The target is a DUF2262 domain-containing protein from Bacillota, possibly a single domain of it. The site considered here is a set of largely acidic and hydrophobic strands, with neighboring loops and helices.

Target sequence: MSNIKYNEKEEAYELPYKLWDTSQTVRFYVESEEEIMKHLSVIAQKLAKLDGSRQHIAEQIIDDGFYEGSDAEALAKVLELRNVYVDLDDEDIVVCFETGTDDGYMKDFISVELFADMFEIIDWVNS

The binder is a nanobody, starting from: QVQLQESGGGLVQPGGSLRLSCAASGTDVKYAALGWYRQAPGKERELVASIERRRYKKYAESVEGRFTISRDNVKNTLYLQMNSLKPEDTAMYYCRDLRTRSWGQGTQVTVSS

A model of the two together, with the target as the first chain:
Amino acid sequence: MSNIKYNEKEEAYELPYKLWDTSQTVRFYVESEEEIMKHLSVIAQKLAKLDGSRQHIAEQIIDDGFYEGSDAEALAKVLELRNVYVDLDDEDIVVCFETGTDDGYMKDFISVELFADMFEIIDWVNS
Amino acid sequence: QVQLQESGGGLVQPGGSLRLSCAASGTDVKYAALGWYRQAPGKERELVASIERRRYKKYAESVEGRFTISRDNVKNTLYLQMNSLKPEDTAMYYCRDLRTRSWGQGTQVTVSS
């Protein structure tokens, strides 16, 4: 049985995938399941990089000024993966998610984008 | 340098519709992370809707199901279709490029009978 299912409301394919030791629903905003299969090796590679980058992402959040604490290891333990999705760009395969903590400062979640093997943080609420 | 120009605001009765436009230059809307924000008098600016990359869209809970964000890659323009408008939607509406943090100048939407 295929693990990939189409979500009509989101207009996206969905795949259960373990990230940061939790089960996530990864969404693919693509025109067909074939597009996922065509790029499966690169998608897997980028998801593996995300899975292994929890500490690095916490460090970057602190360095970019989106969290007032300085303990990246402590931040990494409480970061969440929300709305994990993949998009097929003309130049690369992009993996994105929303993250934050319950500490009040990050109540409005930020987006983290893996593009060209670089993580970039997008602030939806503040400059 | 990114430049954003909003248009399409105006006065409309409750239950009515408007479509806002944000003409962009210095960025390619096909690949940009773009958003619509609004600011009512005496309130802070809040995210209304955003579009990231080609297809990922996000909406504030208060507008979900009524507003639709979209773009026209040929015209390099971002849109916000606003249906079933309520007095609470009255605000100055701003377009933003989320990566460069550039803002447009805003267009006023007023929902009043």
């Amino acid at each position: 049985m295929s693990n990939i299912k189409y979500n009509e409301k989101e207009e996206a394919y969905e795949l259960p995938y373990k990230l940061w030791d939790t089960s996530q629903t990864v969404r693919f905003y693509v025109e067909s399941e074939e597009e996922i299969m065509k790029h499966l090796s690169v998608i897997a590679q980028k998801l593996a990089k995300l899975d292994g980058s929890r500490q690095h992402i916490a460090e970057q959040i602190i360095d970019d000024g989106f969290y007032e604490g300085s303990d990246a290891e402590a931040l990494a333990k409480v970061l969440e993966l929300r709305n994990v999705y993949v998009d097929l760009d003309d130049e690369d395969i992009v993996v994105c998610f929303e993250t934050g903590t319950d500490d009040g400062y990050m109540k409005d979640f930020i987006s983290v984008e893996l593009f060209a093997d670089m993580f970039e943080i997008i602030d939806w609420v503040n400059s | 340098q990114v430049q954003l120009q909003e248009s399409g605001g105006g006065l409309v009765q409750p239950g009515g519709s408007l479509r806002l436009s944000c003409a962009a230059s210095g960025t390619d809307v096909k690949y940009a992370a773009l958003g619509w924000y609004r600011q009512a008098p005496g309130k802070e600016r809040e995210l209304v809707a955003s579009i990231e990359r080609r297809r990922y869209k996000k909406y504030a809970e208060s507008v979900e199901g009524r507003f639709t964000i979209s773009r026209d890659n040929v015209k390099n323009t971002l849109y916000l279709q606003m249906n079933s408008l309520k007095p609470e939607d009255t605000a100055m509406y701003y377009c933003r490029d989320l990566r460069t943090r550039s803002w447009g100048q805003g267009t006023q939407v007023t929902v009043s009978s």

All structures and outcomes here are computed, and none has been checked by experiment. Numbering runs sequentially along each chain, not by an antibody scheme. Substitutions are always in the binder, and the residues it touches are the target's. Each candidate is made from and compared with the incumbent, the best design so far.

The starting design has no reliable pose, so its contacts are unknown. What does R53->Y in CDR2 do?

Prediction: The candidate comes out behind. Its pose is also uncertain, so contacts cannot explain why.

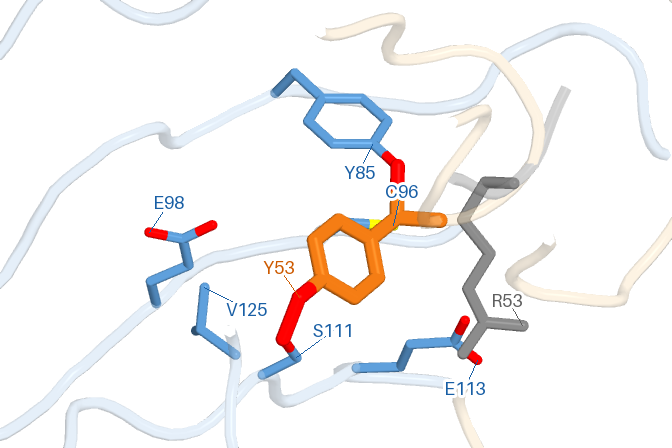
R53->Y near target Y85, E98 and E113, with the old binder overlaid on the new pose, the old side chain gray, the new orange and the target blue. In every panel, a dashed line is a polar contact in that particular model; the text goes by what most predictions agree on, which may be fewer bonds.

How does Y56->P, also in CDR2, fare?

Prediction: The calculation disfavors it. Proline restricts the backbone, but with no dependable pose the cause stays open.

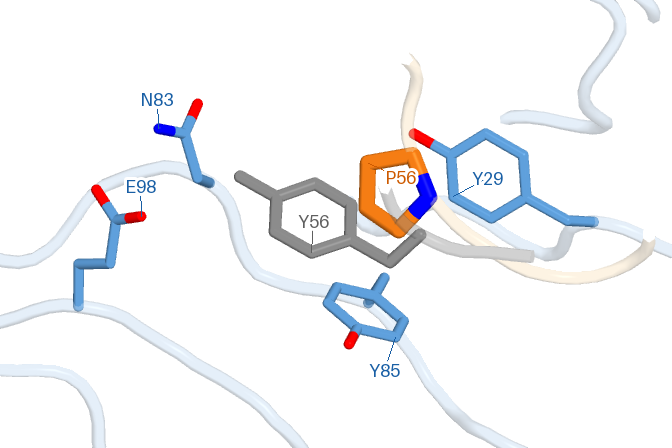
Y56->P near target Y29, N83, Y85 and E98.

What if two charged CDR2 residues turn hydrophobic, through E52->I and R54->F?

Prediction: This is expected to be a much stronger binder, and becomes the incumbent. A defined pose emerges, with I52 against target I122 and W124. F54 lies along D87, L88, D89, D92, V94 and F115, its backbone hydrogen-bonded to D87. Burying nonpolar surface probably helps, though this candidate cannot divide the credit.

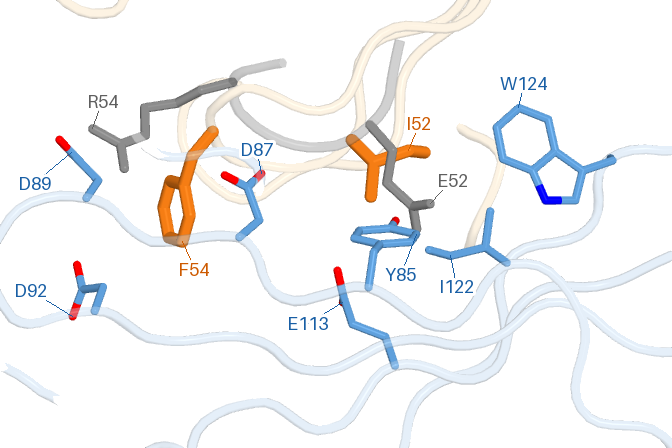
E52->I and R54->F with target D87, D89, D92, I122 and W124.

In CDR3, R96 forms a salt bridge with target D123 and hydrogen-bonds to its backbone. What comes of R96->Y?

Prediction: It comes out far ahead and is carried forward. Y96 rests on V125, suggesting that a ring against this nonpolar residue is worth more than the ion pair.

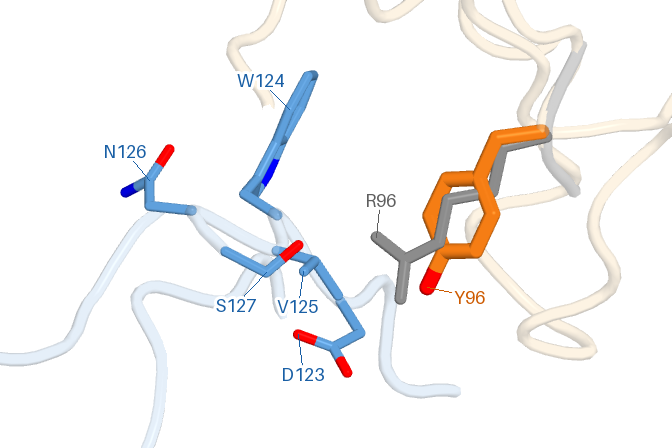
R96->Y with target D123, W124 and V125.

L98 in CDR3 touches target I122, D123 and W124, with a backbone-to-backbone hydrogen bond to D123. Does L98->M matter?

Prediction: The two come out about level, and leucine stays. Methionine, similarly sized and nonpolar, keeps the same contacts.

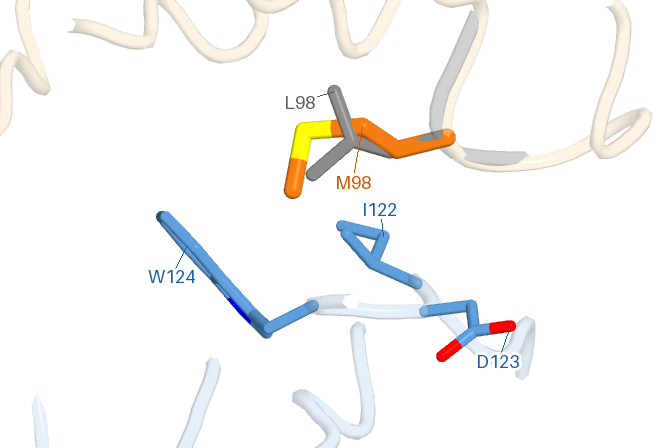
L98->M with target I122, D123 and W124.

A33 in CDR1 touches target I122. What is the effect of A33->F?

Prediction: It is strongly disfavored. F33 touches E113 as well as I122, but binder Y31 leaves target F115. The ring may crowd the interface.

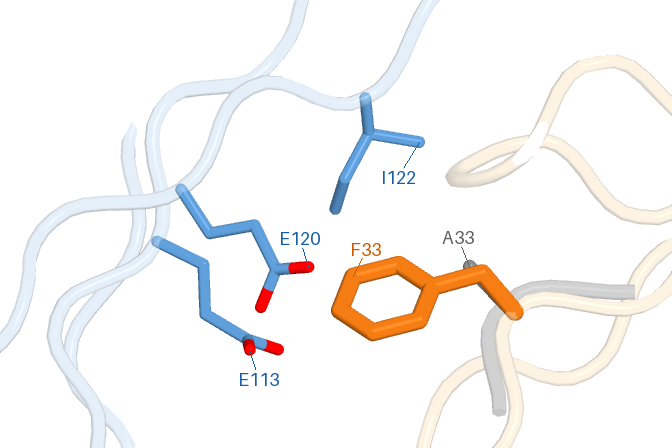
A33->F with target E113, E120 and I122.

F54 covers target D87 to D89, D92 and V94. What happens when F54->R restores the original residue among these acids?

Prediction: A weaker binder is expected. R54 only grazes E31, L88 and D89. Binder R53 gains a salt bridge to D87, but binder K30 loses D89, and binder Y31 loses D92 and F115. The phenylalanine evidently contributes in its own right.

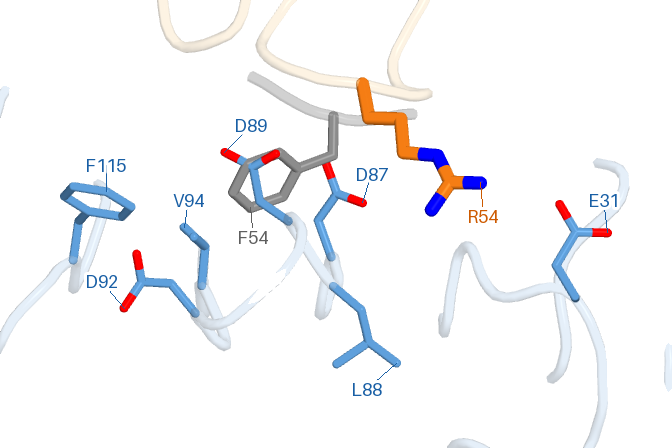
F54->R with target E31, D87, L88, D89 and D92.

Y56 lies against target Y29 and Y85, hydrogen-bonds to N83 and E98, and bonds to D87 through its backbone. How does Y56->T compare?

Prediction: It falls far behind. T56 holds no lasting contact, and binder K30 and Y31 lose their partners, although binder R101 reaches the backbone of target D64. Threonine has a hydroxyl but presumably lacks the reach and the ring.

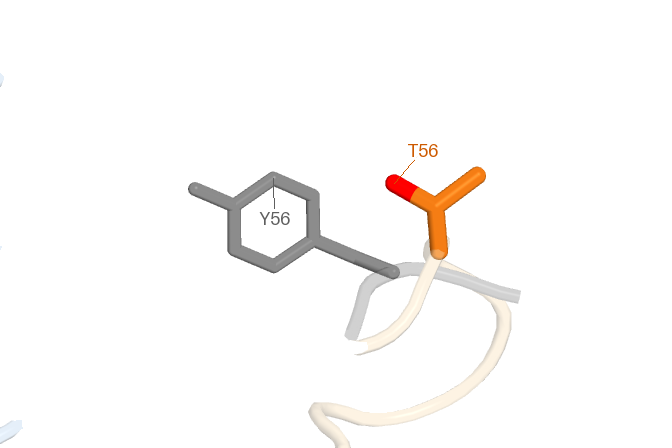
Y56->T, with the old binder overlaid on the new pose and no target residue near enough to draw.

What does F54->A do, removing the ring from target D87 to D89, D92 and V94 without adding charge?

Prediction: The calculation disfavors it. A54 just brushes D89, and binder Y31 again loses its contacts. Binder K30 shifts to D90 and R53 pairs with D87. Since alanine and arginine both trail, the missing ring is the likely cause.

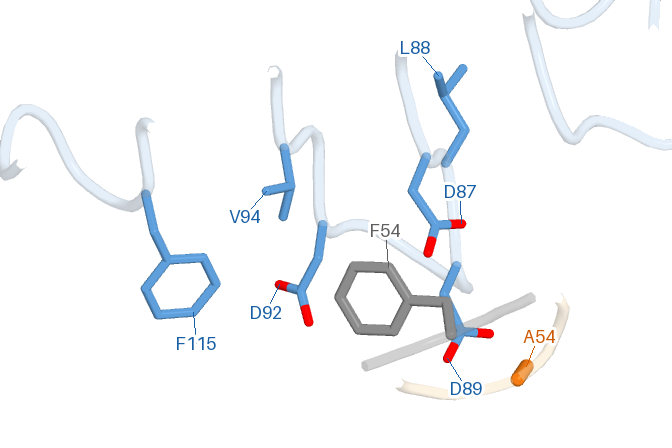
F54->A with target D87, D89, D92, V94 and F115.

R53 lies on target V94, E113 and F115 and forms salt bridges with E113 and E120. K58, also in CDR2, pairs with E98 and touches W124. What follows from R53->F with K58->R?

Prediction: A much weaker binder is expected. R58 keeps the lysine's contacts, while F53 keeps the packing without the salt bridges, and binder L98 loses its backbone bond to D123. The lost charge is a plausible cause, but neither substitution is isolated.

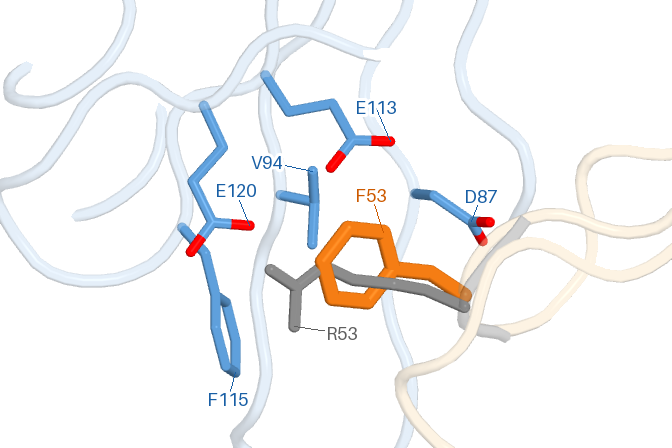
R53->F with target V94, E113, F115 and E120.

I52 touches target I122 and W124, and Y96 touches V125. How do I52->R and Y96->R fare together?

Prediction: They come out far behind. R52 keeps its neighbors and hydrogen-bonds to S111, while R96 regains D123 and bonds to the V125 backbone. However, binder Y37, F54 and Y56 lose hydrogen bonds to V125, D87 and E98 respectively. Arginine has already trailed tyrosine at 96, so the effect of R52 is unclear.

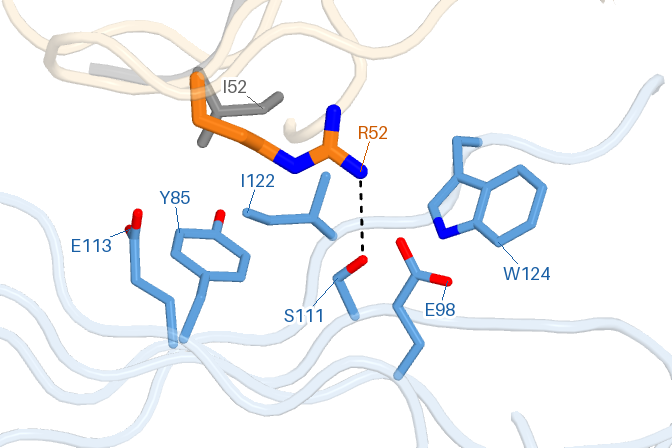
I52->R with target S111, I122 and W124.

K30 in CDR1 pairs with target D89, and Y56 sits among Y29, N83, Y85 and E98. What about K30->N with Y56->W?

Prediction: The pair is heavily disfavored, and the pose becomes unreliable. The lost charge, the larger ring or both could be responsible.

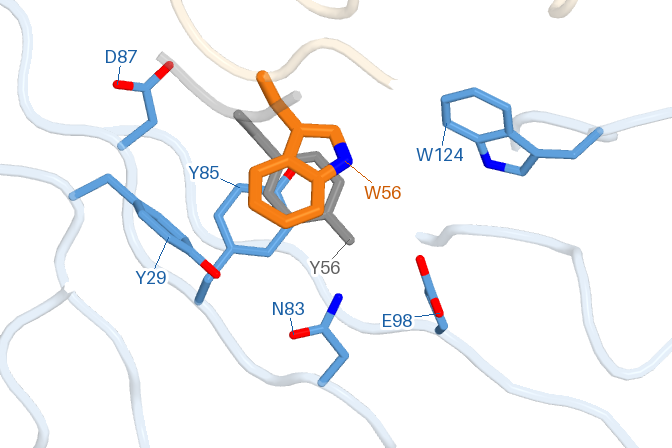
Y56->W with target Y29, N83, Y85 and E98.

L98 spans target I122, D123 and W124. What does L98->V do?

Prediction: It comes out far behind. V98 keeps I122 and W124 but loses D123, including the backbone bond. Binder A33 gains W124, while K58 loses it and Y31 loses F115. Branching at the beta carbon, absent in leucine and methionine, may disturb the fit.

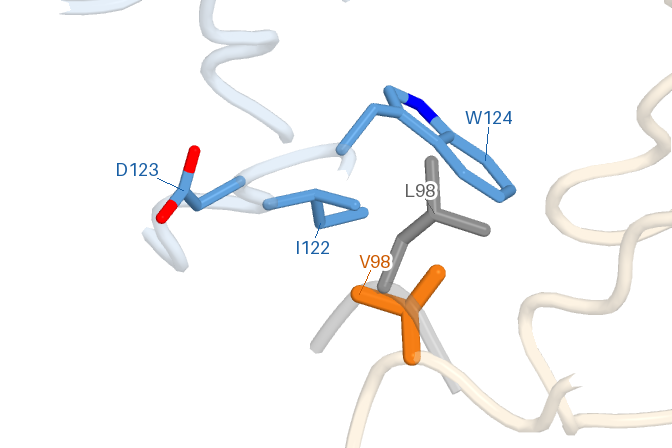
L98->V with target I122, D123 and W124.

Against those same target residues, how does the more polar L98->T behave?

Prediction: It too is expected to be a much weaker binder. T98 keeps I122 and W124 and loses D123, while binder Y31 loses D92 and K58 loses W124. The shared result points to a short, branched shape more than to polarity.

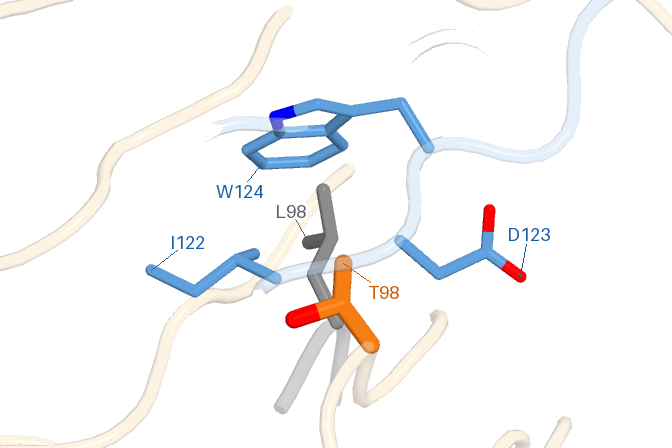
L98->T with target I122, D123 and W124.

R55 in CDR2 lies on target Y29 and V30, pairs with E31 and E35, and hydrogen-bonds to D87 and L88. What if R55->N is combined with L98->F, at the residue facing I122 to W124?

Prediction: The calculation strongly disfavors this and yields no trustworthy pose. Asparagine cannot form the salt bridges and phenylalanine may be too bulky, but their effects cannot be separated.

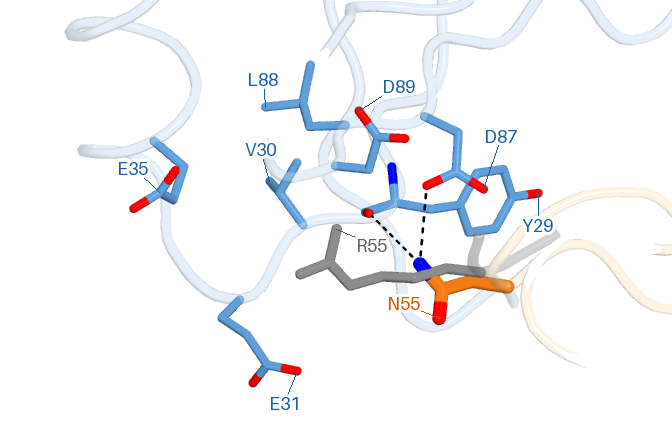
R55->N with target Y29, V30, E31, E35, D87 and L88.

Y56 touches target Y29 and Y85 and hydrogen-bonds to N83, D87 and E98. What is the effect of Y56->R?

Prediction: It trails by a wide margin. R56 keeps Y29, Y85 and the backbone bond to D87 and forms a salt bridge with E98, but loses N83. Charge apparently cannot replace tyrosine's ring and hydroxyl.

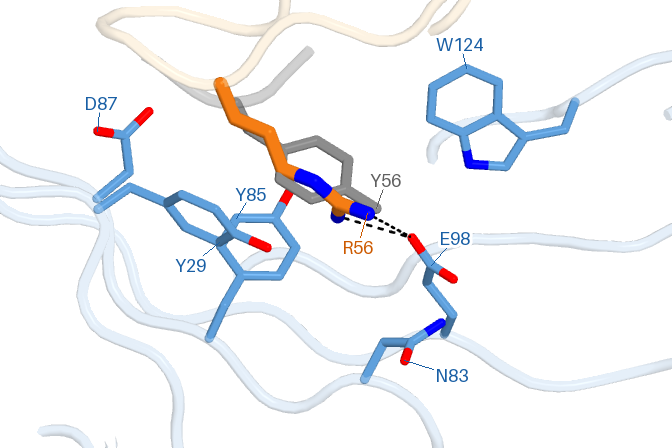
Y56->R with target Y29, N83, Y85 and E98.

R53 covers target V94 and F115 and pairs with E113 and E120. What does R53->S do on its own?

Prediction: A weaker binder is expected. S53 gives up those partners for a hydrogen bond and contact with D87. Along with the aromatic replacements, this suggests the position benefits from a long, positive side chain.

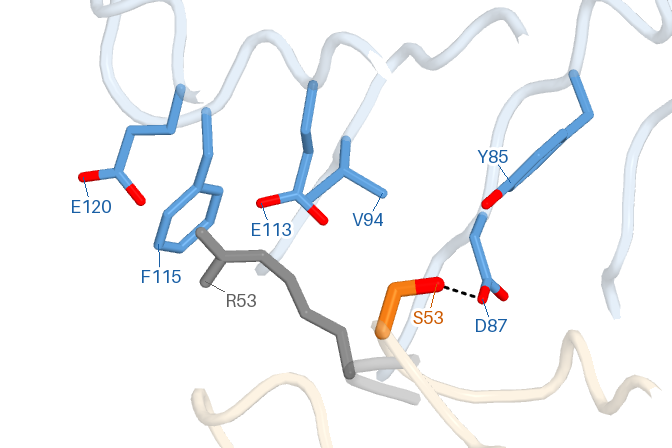
R53->S with target D87, V94, E113, F115 and E120.

R99 in CDR3 also forms salt bridges with target E113 and E120. What does R99->I do?

Prediction: It is favored and becomes the incumbent. I99 settles on I122, and binder Y96 gains a hydrogen bond to the D123 backbone, though Y31 and Y56 lose theirs to D92 and D87. With R53 already serving both glutamates, nonpolar contact may be worth more than a second arginine.

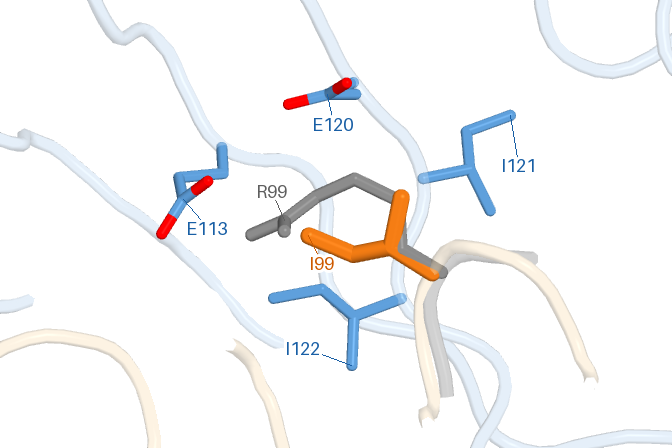
R99->I with target E113, E120 and I122.

S50 in CDR2 touches target W124, while Y96 rests on V125 and bonds to the D123 backbone. How do S50->E and Y96->I fare?

Prediction: They come out far behind. E50 still touches W124 and I96 still touches V125, but the hydrogen bond from 96 is gone. Binder L47 and Y56 lose W124, and Y56 trades E98 for D87, while R101 gains a salt bridge to D123. Either the charge beside W124 or the missing tyrosine could be the cause.

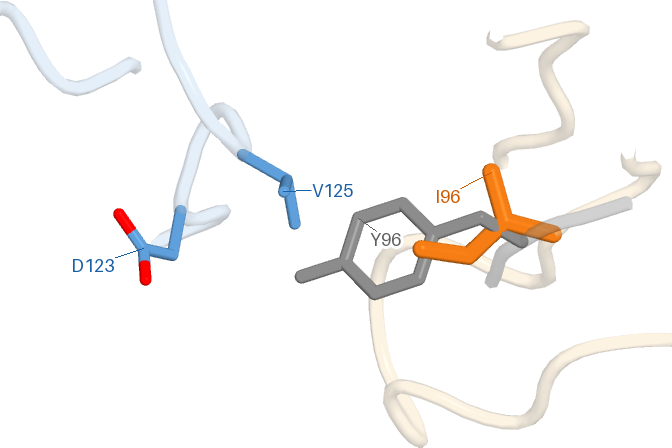
Y96->I with target D123 and V125.

The best design overall carries E52->I, R54->F, R96->Y and R99->I. It has a confidently modelled interface and is expected to be a much stronger binder than the start.

Final sequence: QVQLQESGGGLVQPGGSLRLSCAASGTDVKYAALGWYRQAPGKERELVASIIRFRYKKYAESVEGRFTISRDNVKNTLYLQMNSLKPEDTAMYYCYDLITRSWGQGTQVTVSS

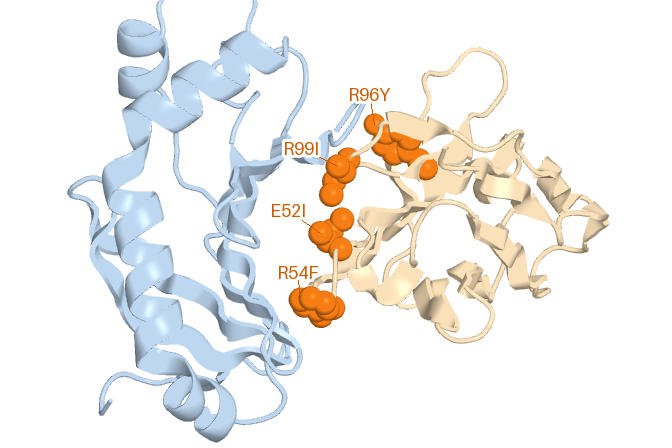
The final complex, with the target pale blue, the binder pale orange and side chains that differ from the start as orange spheres.

On this acidic target, the predictions favor nonpolar cover for I122, W124 and V125. The binder supplies it with tyrosine at 96, leucine or methionine at 98, isoleucine at 99 and I52, whose own share is untested, alongside framework Y37, L47 and W103. In CDR2, they favor arginine at 53 for target E113 and E120, phenylalanine at 54 over target D87 to D92, and tyrosine at 56 among target Y29, N83, Y85 and E98. Binder K30, R55 and K58 make further salt bridges, but were changed only in pairs.

The predictions disfavor a bulky ring at binder position 33, short beta-branched residues at 98, and giving up the aromatic side chains at 54 and 56. They also disfavor adding arginine merely because an acid is near: at 54, 56, 96 and 99, an uncharged residue comes out ahead.